Substitutions in a nanobody against Rpo11

The target was DNA-directed RNA polymerase subunit Rpo11.

Target sequence: MKVEILEYNGPEIKIKVDENHTLCNLLVDEIRRDKAVVVSTYKREHPLKNEFIILIKTRAKDTKKVLKEGIERTIERLNEFLKAFESS

Starting nanobody, numbered sequentially along the chain: QVQLVESGGGLVQAGGTLKLSCAASGSSASILLGAWYRQAPGKQRELVASILSPVVIRYADSVKGRFTISKDNAENTLYLRMNSLKPEDTAVYYCKALALYYDGAYNYWGQGTQVTVSS

Co-folded model of the target and the binder:
């Protein structure tokens, strides 16, 4: 997973990621659970590429912190899913 | 129907390297999750490694640092690269995949490939 910061000013960040639609959806949903977040969305950059733009806006909370915590929680949930596959 | 076919097993000296492949046949299938298991004679089948994505990977403690699992989505193939092989790694290796087919996602197992590590 590559993450490129396109724009950042504290309560707003725009990033580009080279992941898939499912992972991006899970990540933006996890970020949206932080009550400080007012916008957490993504869109595909190019229809034939796994390149997505994620936009996060908060009321004041640092979006780099929000993103880091959201990624950590998302990876934890995916590891739980993989563990369930292992025993299925 | 999807079939998983393992290849790359064989006889190798201790300290050697092997690369196992697990190809999904049945042209519309897509591997979503993959795993390798092994079963030594007289032992229960055990998990070796599993993968969802390049950043969501799990290994058994006995193989960490020596084995690498990977998935090629374009080739619809699961791999296990085994370095620094030991006699204790001797087993039949099985692949397992959760693969997306026309009407849903299903678990599939391969038939197994023998790996024998001589001392």
């Amino acid at each position: 997973m590559k993450v490129e910061i396109l724009e950042y000013n504290g309560p707003e960040i725009k990033i580009k990621v080279d992941e898939n639609h499912t992972l991006c959806n899970l990540l933006v949903d996890e970020i949206r659970r932080d009550k400080a977040v007012v916008v957490s969305t993504y869109k595909r950059e190019h229809p034939l590429k796994n390149e997505f733009i994620i936009l996060i806006k908060t009321r004041a909370k640092d979006t780099k912190k929000v993103l880091k915590e959201g990624i950590e929680r998302t990876i934890e949930r995916l590891n739980e899913f993989l563990k369930a596959f292992e025993s299925s | 129907q999807v079939q998983l076919v393992e290849s790359g097993g064989g006889l190798v000296q201790a300290g050697g390297t092997l690369k196992l492949s697990c190809a999904a046949s049945g042209s519309s299938a897509s591997i979503l999750l993959g795993a390798w298991y092994r079963q030594a004679p007289g032992k229960q089948r055990e998990l070796v490694a599993s993968i969802l994505s390049p950043v969501v990977i799990r290994y058994a403690d006995s193989v960490k640092g020596r084995f690498t699992i990977s998935k090629d989505n374009a080739e619809n193939t699961l791999y296990l690269r085994m370095n620094s092989l030991k006699p204790e790694d001797t087993a039949v290796y099985y692949c397992k995949a959760l693969a997306l087919y026309y009407d849903g996602a299903y678990n599939y197992w391969g038939q197994g490939t023998q790996v024998t590590v001589s001392s």

All structures and binding outcomes here come from computed models of the interface, and none was measured.

Trial 1 made A29V+L32I+L100E, the first two in the nanobody's CDR1 and the third in CDR3. None of the old residues touched the target consistently. Predicted binding was essentially unchanged. V29 formed a backbone hydrogen bond to target N50, and I32 lay against target N20 and T22. E100 met target N20 and H21 and hydrogen-bonded to T22 and the backbone of H21 and T22. These contacts did not explain the flat result, and the starting design remained the parent sequence.

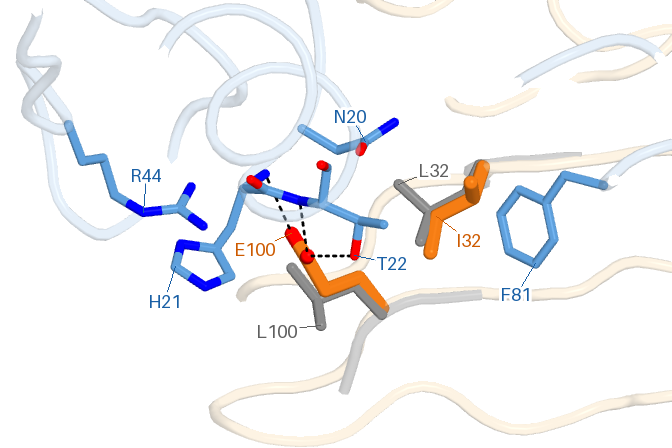
L100E and L32I near target N20, H21 and T22, with the old binder laid onto the new pose, old side chains gray, new ones orange and target residues blue. Here and below, any dashes link polar atoms that lie close in one sampled model; some don't hold up in repeat predictions, and the text doesn't count them.

Trial 2 made L32I+L52A+L100E. L32 and L100 had no stable contacts, while L52 in CDR2 rested on target L78 and L82. The result was a large predicted gain, and this became the parent sequence. I32 and E100 engaged the target as in trial 1, A52 kept only L78, and binder V56 reached target I75. Shrinking residue 52 may have let the nanobody seat better, but the comparison with trial 1 could not separate adding L52A from omitting A29V.

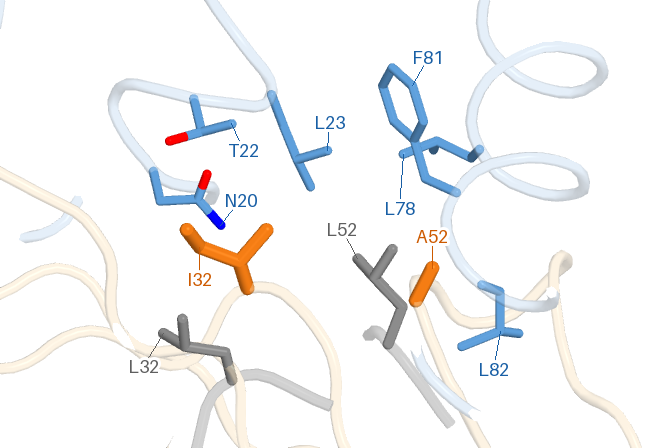
L52A and L32I with target N20, T22, L78 and L82.

Trial 3 made E100Y, replacing the glutamate that contacted target N20, H21 and T22. It gave a predicted loss. Y100 found no lasting contact. H21 and T22 begin a helix, where exposed backbone NH groups suit a carboxylate, and tyrosine probably could not fill that role.

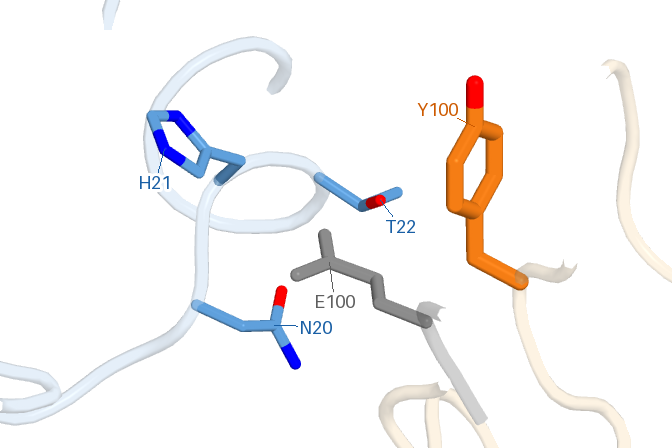
E100Y with target N20, H21 and T22.

Trial 4 made S53T in CDR2, where the serine only grazed target M1. A predicted gain followed, and T53 was carried into the parent sequence. It lightly touched target E19, L23 and L78. The added methyl may have filled a little space beside the leucines, although such faint contacts offered no firm explanation.

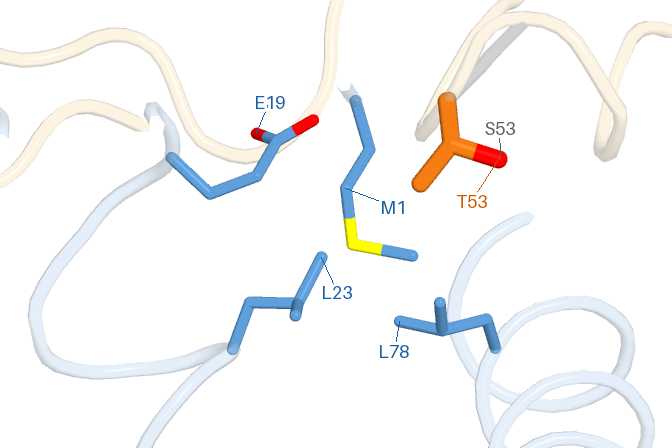
S53T with target M1, E19, L23 and L78.

Trial 5 made I32W+T53E+L98F. I32 had lain against target N20 and T22, T53 had brushed E19, L23 and L78, and L98 in CDR3 had rested on F85. The predicted loss was large. W32 contacted T22, L78 and F81, F98 stayed on F85, and E53 met L23 while sitting close to the negative E19. The salt bridge from binder K71 to target E19 disappeared. Charge repulsion and added bulk were both plausible causes.

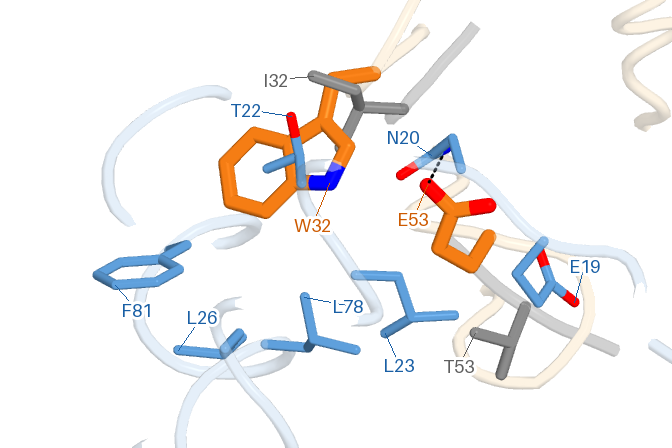
I32W and T53E with target E19, T22, L23, L78 and F81.

Trial 6 made S30P+G34N+K96R. In CDR1, S30 had hydrogen-bonded to target N50, and G34 had skimmed L82 and F85. K96 in CDR3 had lain on target F85 and hydrogen-bonded to its backbone and to S88. Together they produced a large predicted loss. P30 lost the N50 bond and just reached N20, N34 grazed F85, and R96 kept most of the lysine's interactions. Introducing proline and removing glycine may have distorted CDR1, but no substitution was isolated.

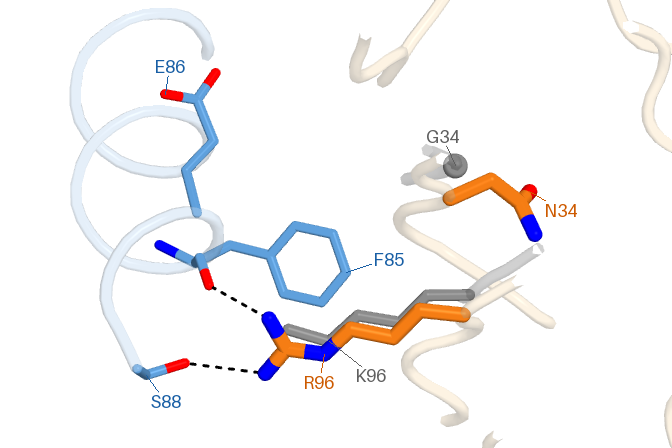
K96R and G34N with target F85, E86 and S88.

Trial 7 made G34Q alone, at the glycine lying at the edge of target L82 and F85. The models returned a predicted loss. Q34 made only a faint contact with F85, while binder S30, I32 and V55 let go of target N50, N20 and I75, respectively. A side chain here probably displaced its neighbors, which would also fit the asparagine in trial 6.

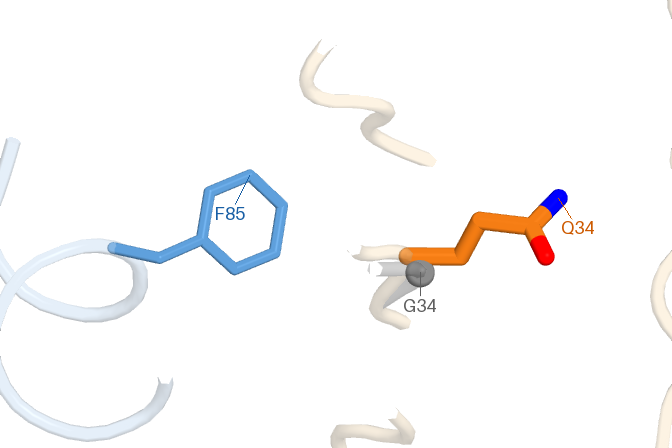
G34Q with target F85.

Trial 8 made L33I+V56F+R58E. L33 in CDR1 had sat against target F81, L82 and F85. In CDR2, V56 had covered target I75, L78 and N79, and R58 had lain along L82 and the like-charged K83 while forming a salt bridge with E86. This combination brought a large predicted loss. I33 kept the same partners and F56 added L82, but E58 put a negative charge near E86. Repulsion was a likely contributor, possibly alongside crowding by F56.

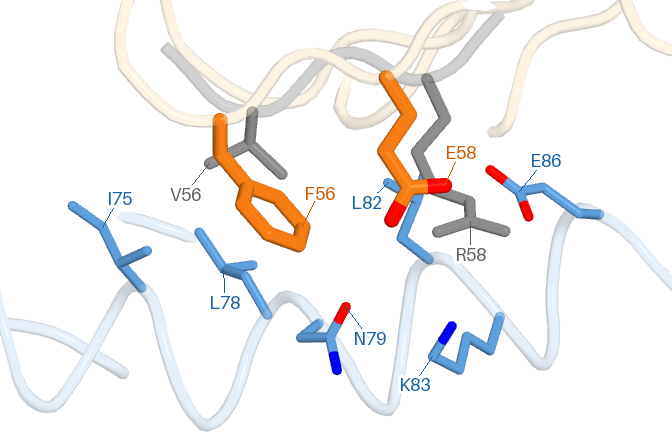
V56F and R58E with target I75, L78, N79, L82, K83 and E86.

Trial 9 made S50W in the binder's CDR2, where the serine nestled against target L82 and E86 and hydrogen-bonded to E86. A large predicted loss resulted. W50 touched both residues without the hydrogen bond, and binder V56 and R58 lost target N79 and K83, respectively. The site appeared to need a small polar side chain close to the helix.

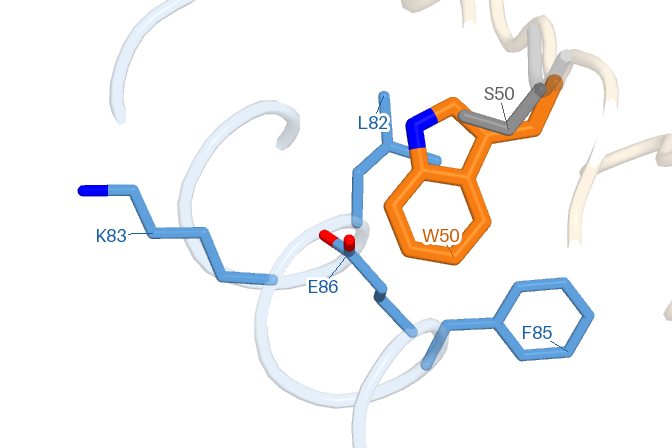
S50W with target L82, K83, F85 and E86.

Trial 10 made R58K, exchanging the arginine that touched target L82 and K83 and paired with E86. There was no appreciable predicted gain or loss, and the parent sequence stayed. K58 only brushed target N79, L82, K83 and E86. The salt bridge therefore seemed to add little, perhaps because nearby K83 offset its benefit.

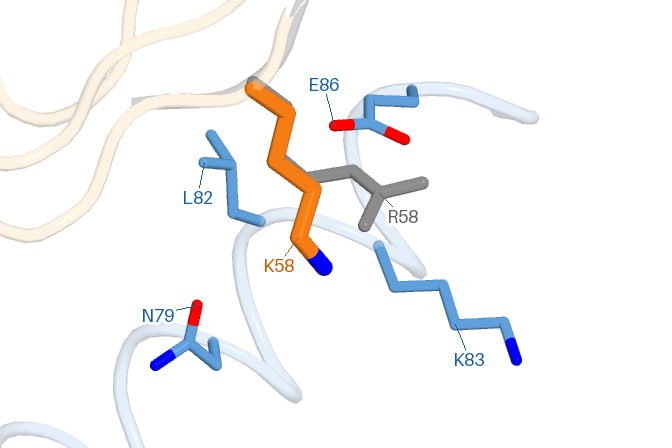
R58K with target N79, L82, K83 and E86.

Trial 11 made I32L, restoring the starting residue where isoleucine met target N20 and T22. The reversion caused a large predicted loss. L32 touched the same residues, but the bond from binder S30 to target N50 and the salt bridge from binder K71 to target E19 vanished, and binder E100 lost its packing on N20. Isoleucine branches nearer the backbone and may have held CDR1 in a shape that supported these surrounding contacts.

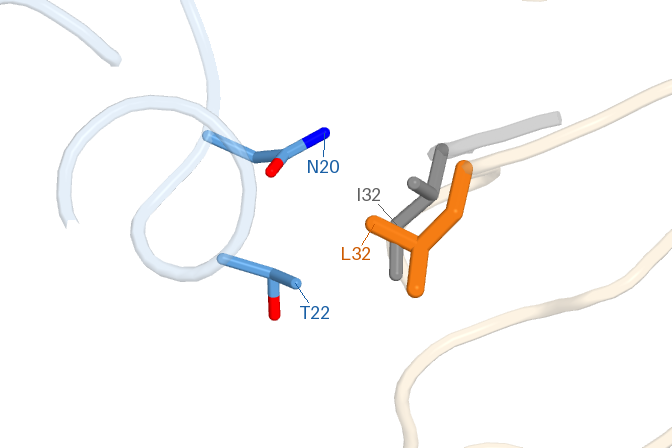
I32L with target N20 and T22.

Trial 12 made I32F+R58Y+N107L. I32 had contacted target N20 and T22, R58 had contacted L82, K83 and E86, and N107 in CDR3 had scarcely reached F85 and S88. The outcome was a predicted loss. F32 extended to target L26 and L78, Y58 kept only E86, and L107 settled on F85, while binder K96 lost a hydrogen bond to S88. The extra hydrophobic contact apparently did not offset losing isoleucine or the polar interactions.

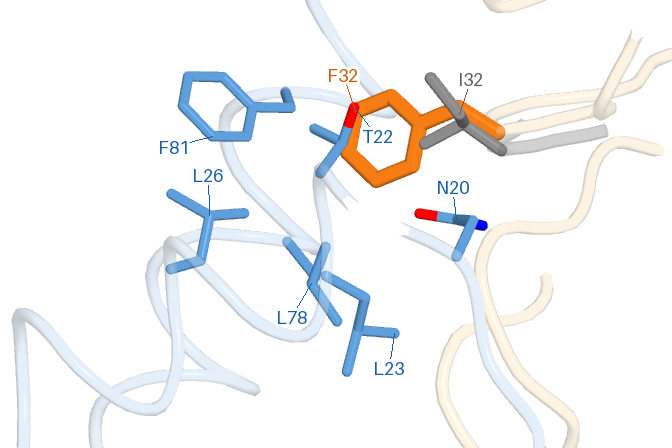
I32F with target N20, T22, L26 and L78.

Trial 13 made I32L+V56M+K96H. The old residues had engaged the target at N20 and T22 (I32), at I75, L78 and N79 (V56), and at F85 and S88 (K96). A large predicted loss ensued. The variant could not be placed reliably on the target, so its contacts were unknown. I32L had been costly alone and may have accounted for much of this.

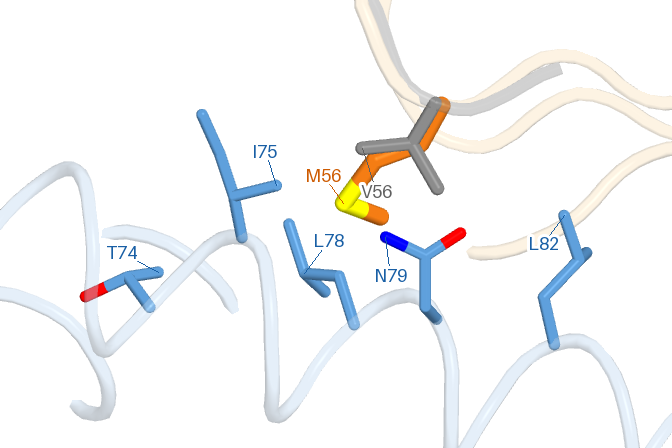
V56M near target I75, L78 and N79, with the variant laid onto the earlier design's pose.

Trial 14 made S30Y+I32F+A35P, all in CDR1. S30 had bonded to target N50, I32 had touched N20 and T22, and A35 had rested on F85. These changes led to a large predicted loss. The binding pose moved, leaving Y30 without a stable partner and P35 still on F85. F32 now occupied target F81, L82 and F85, while binder L33 lost L82 and F85. The altered loop probably no longer fitted its original site.

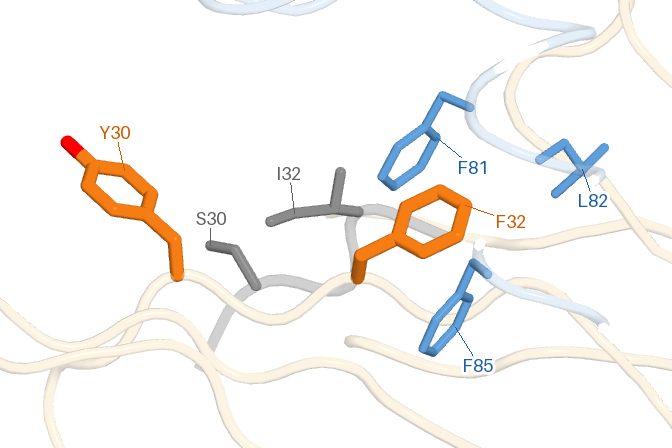
I32F and S30Y with target F81, L82 and F85, the old binder laid onto the new pose.

Trial 15 made L33E, at the leucine set against target F81, L82 and F85. This single substitution gave a large predicted loss. E33 remained on L82 and F85 and hydrogen-bonded to the L82 backbone, but lost F81. Burying a carboxylate against this hydrophobic patch likely cost more than the bond returned.

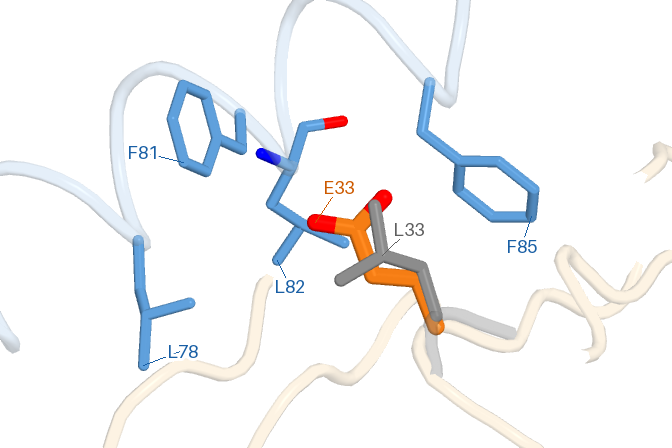
L33E with target F81, L82 and F85.

Trial 16 made S50V+R58N+K96I. Binder S50 had hydrogen-bonded to target E86, R58 had formed a salt bridge with it, and K96 had bonded to F85 and S88. The set showed a large predicted loss. V50 and I96 kept packing contacts without hydrogen bonds, while N58 did bond to E86. Removing polar partners from the end of the target helix was a plausible cause, though the individual contributions were unresolved.

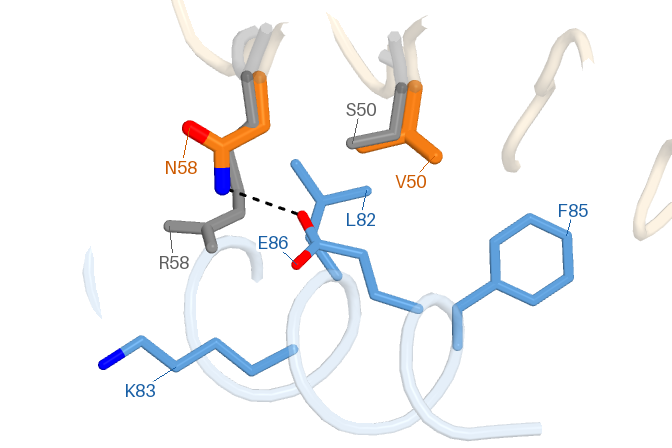
R58N and S50V with target L82, K83, F85 and E86.

Trial 17 made R58F, removing the arginine that lay across target L82 and K83 and paired with E86. Predicted binding held level, and the parent sequence was retained. F58 made only glancing contact with L82 and E86. As with lysine, the salt bridge appeared dispensable, and here even the positive charge was unnecessary.

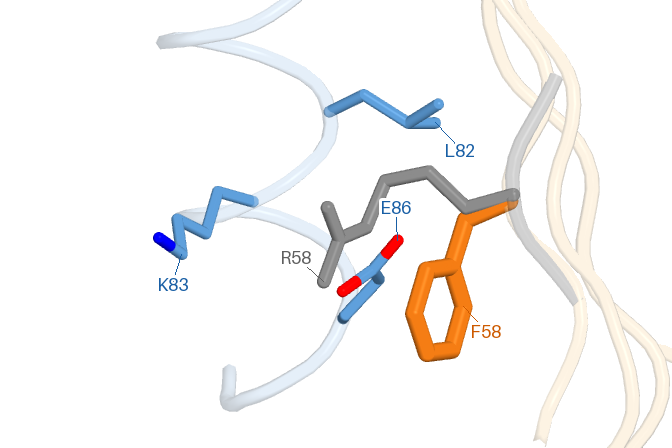
R58F with target L82, K83 and E86.

Trial 18 made L33V+K96R+A97V. L33 had contacted target F81, L82 and F85, K96 had bonded to F85 and S88, and A97 in CDR3 had grazed F85. Neither a clear predicted gain nor a loss emerged, so the parent sequence stood. V33 covered the same patch, R96 still bonded to F85 and S88, and V97 remained marginal. Preserving each position's chemistry probably sufficed, which also pointed toward the CDR1 substitutions as the problem in trial 6.

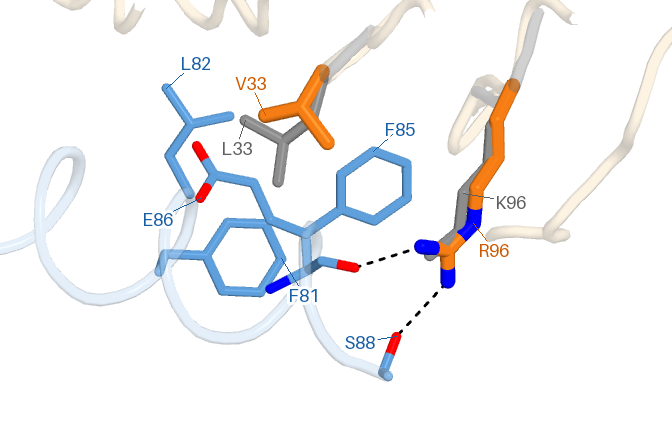
K96R and L33V with target F81, L82, F85, E86 and S88.

The best design came from trial 4 and carried L32I+L52A+S53T+L100E. It had a confidently modelled interface and a large predicted gain over the start.

Final sequence: QVQLVESGGGLVQAGGTLKLSCAASGSSASIILGAWYRQAPGKQRELVASIATPVVIRYADSVKGRFTISKDNAENTLYLRMNSLKPEDTAVYYCKALAEYYDGAYNYWGQGTQVTVSS

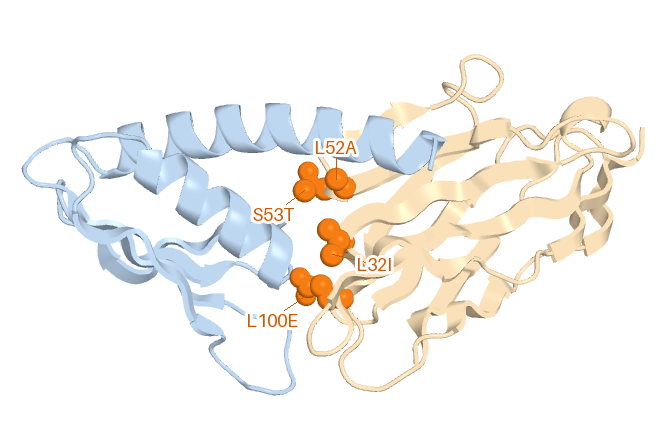
The final complex, with the target pale blue, the binder pale orange and side chains that differ from the start as orange spheres.

The predictions favored a binder that covered the hydrophobic face of the target's last helix, from I75 and L78 to F81, L82 and F85, with modest nonpolar side chains. The best design used leucine at binder positions 33 and 98, alanine at 35 and 52, and valine at 55 and 56. At the helix end, the models favored a small hydrogen-bonding serine at binder 50 for target E86, and lysine or possibly arginine at 96 for target F85 and S88. Position 58 tolerated arginine, lysine or phenylalanine.

Around target E19 to L23, the predictions favored isoleucine at binder 32, threonine at 53 and glutamate at 100, with binder S30, K71 and N73 supplying polar contacts to target N50, E19 and D18. They disfavored leucine at 32, a charge at 33, and bulk at 34 or 50. Aromatics at 32 and acids facing target E19 or E86 also looked best avoided, although those were tested only in combinations.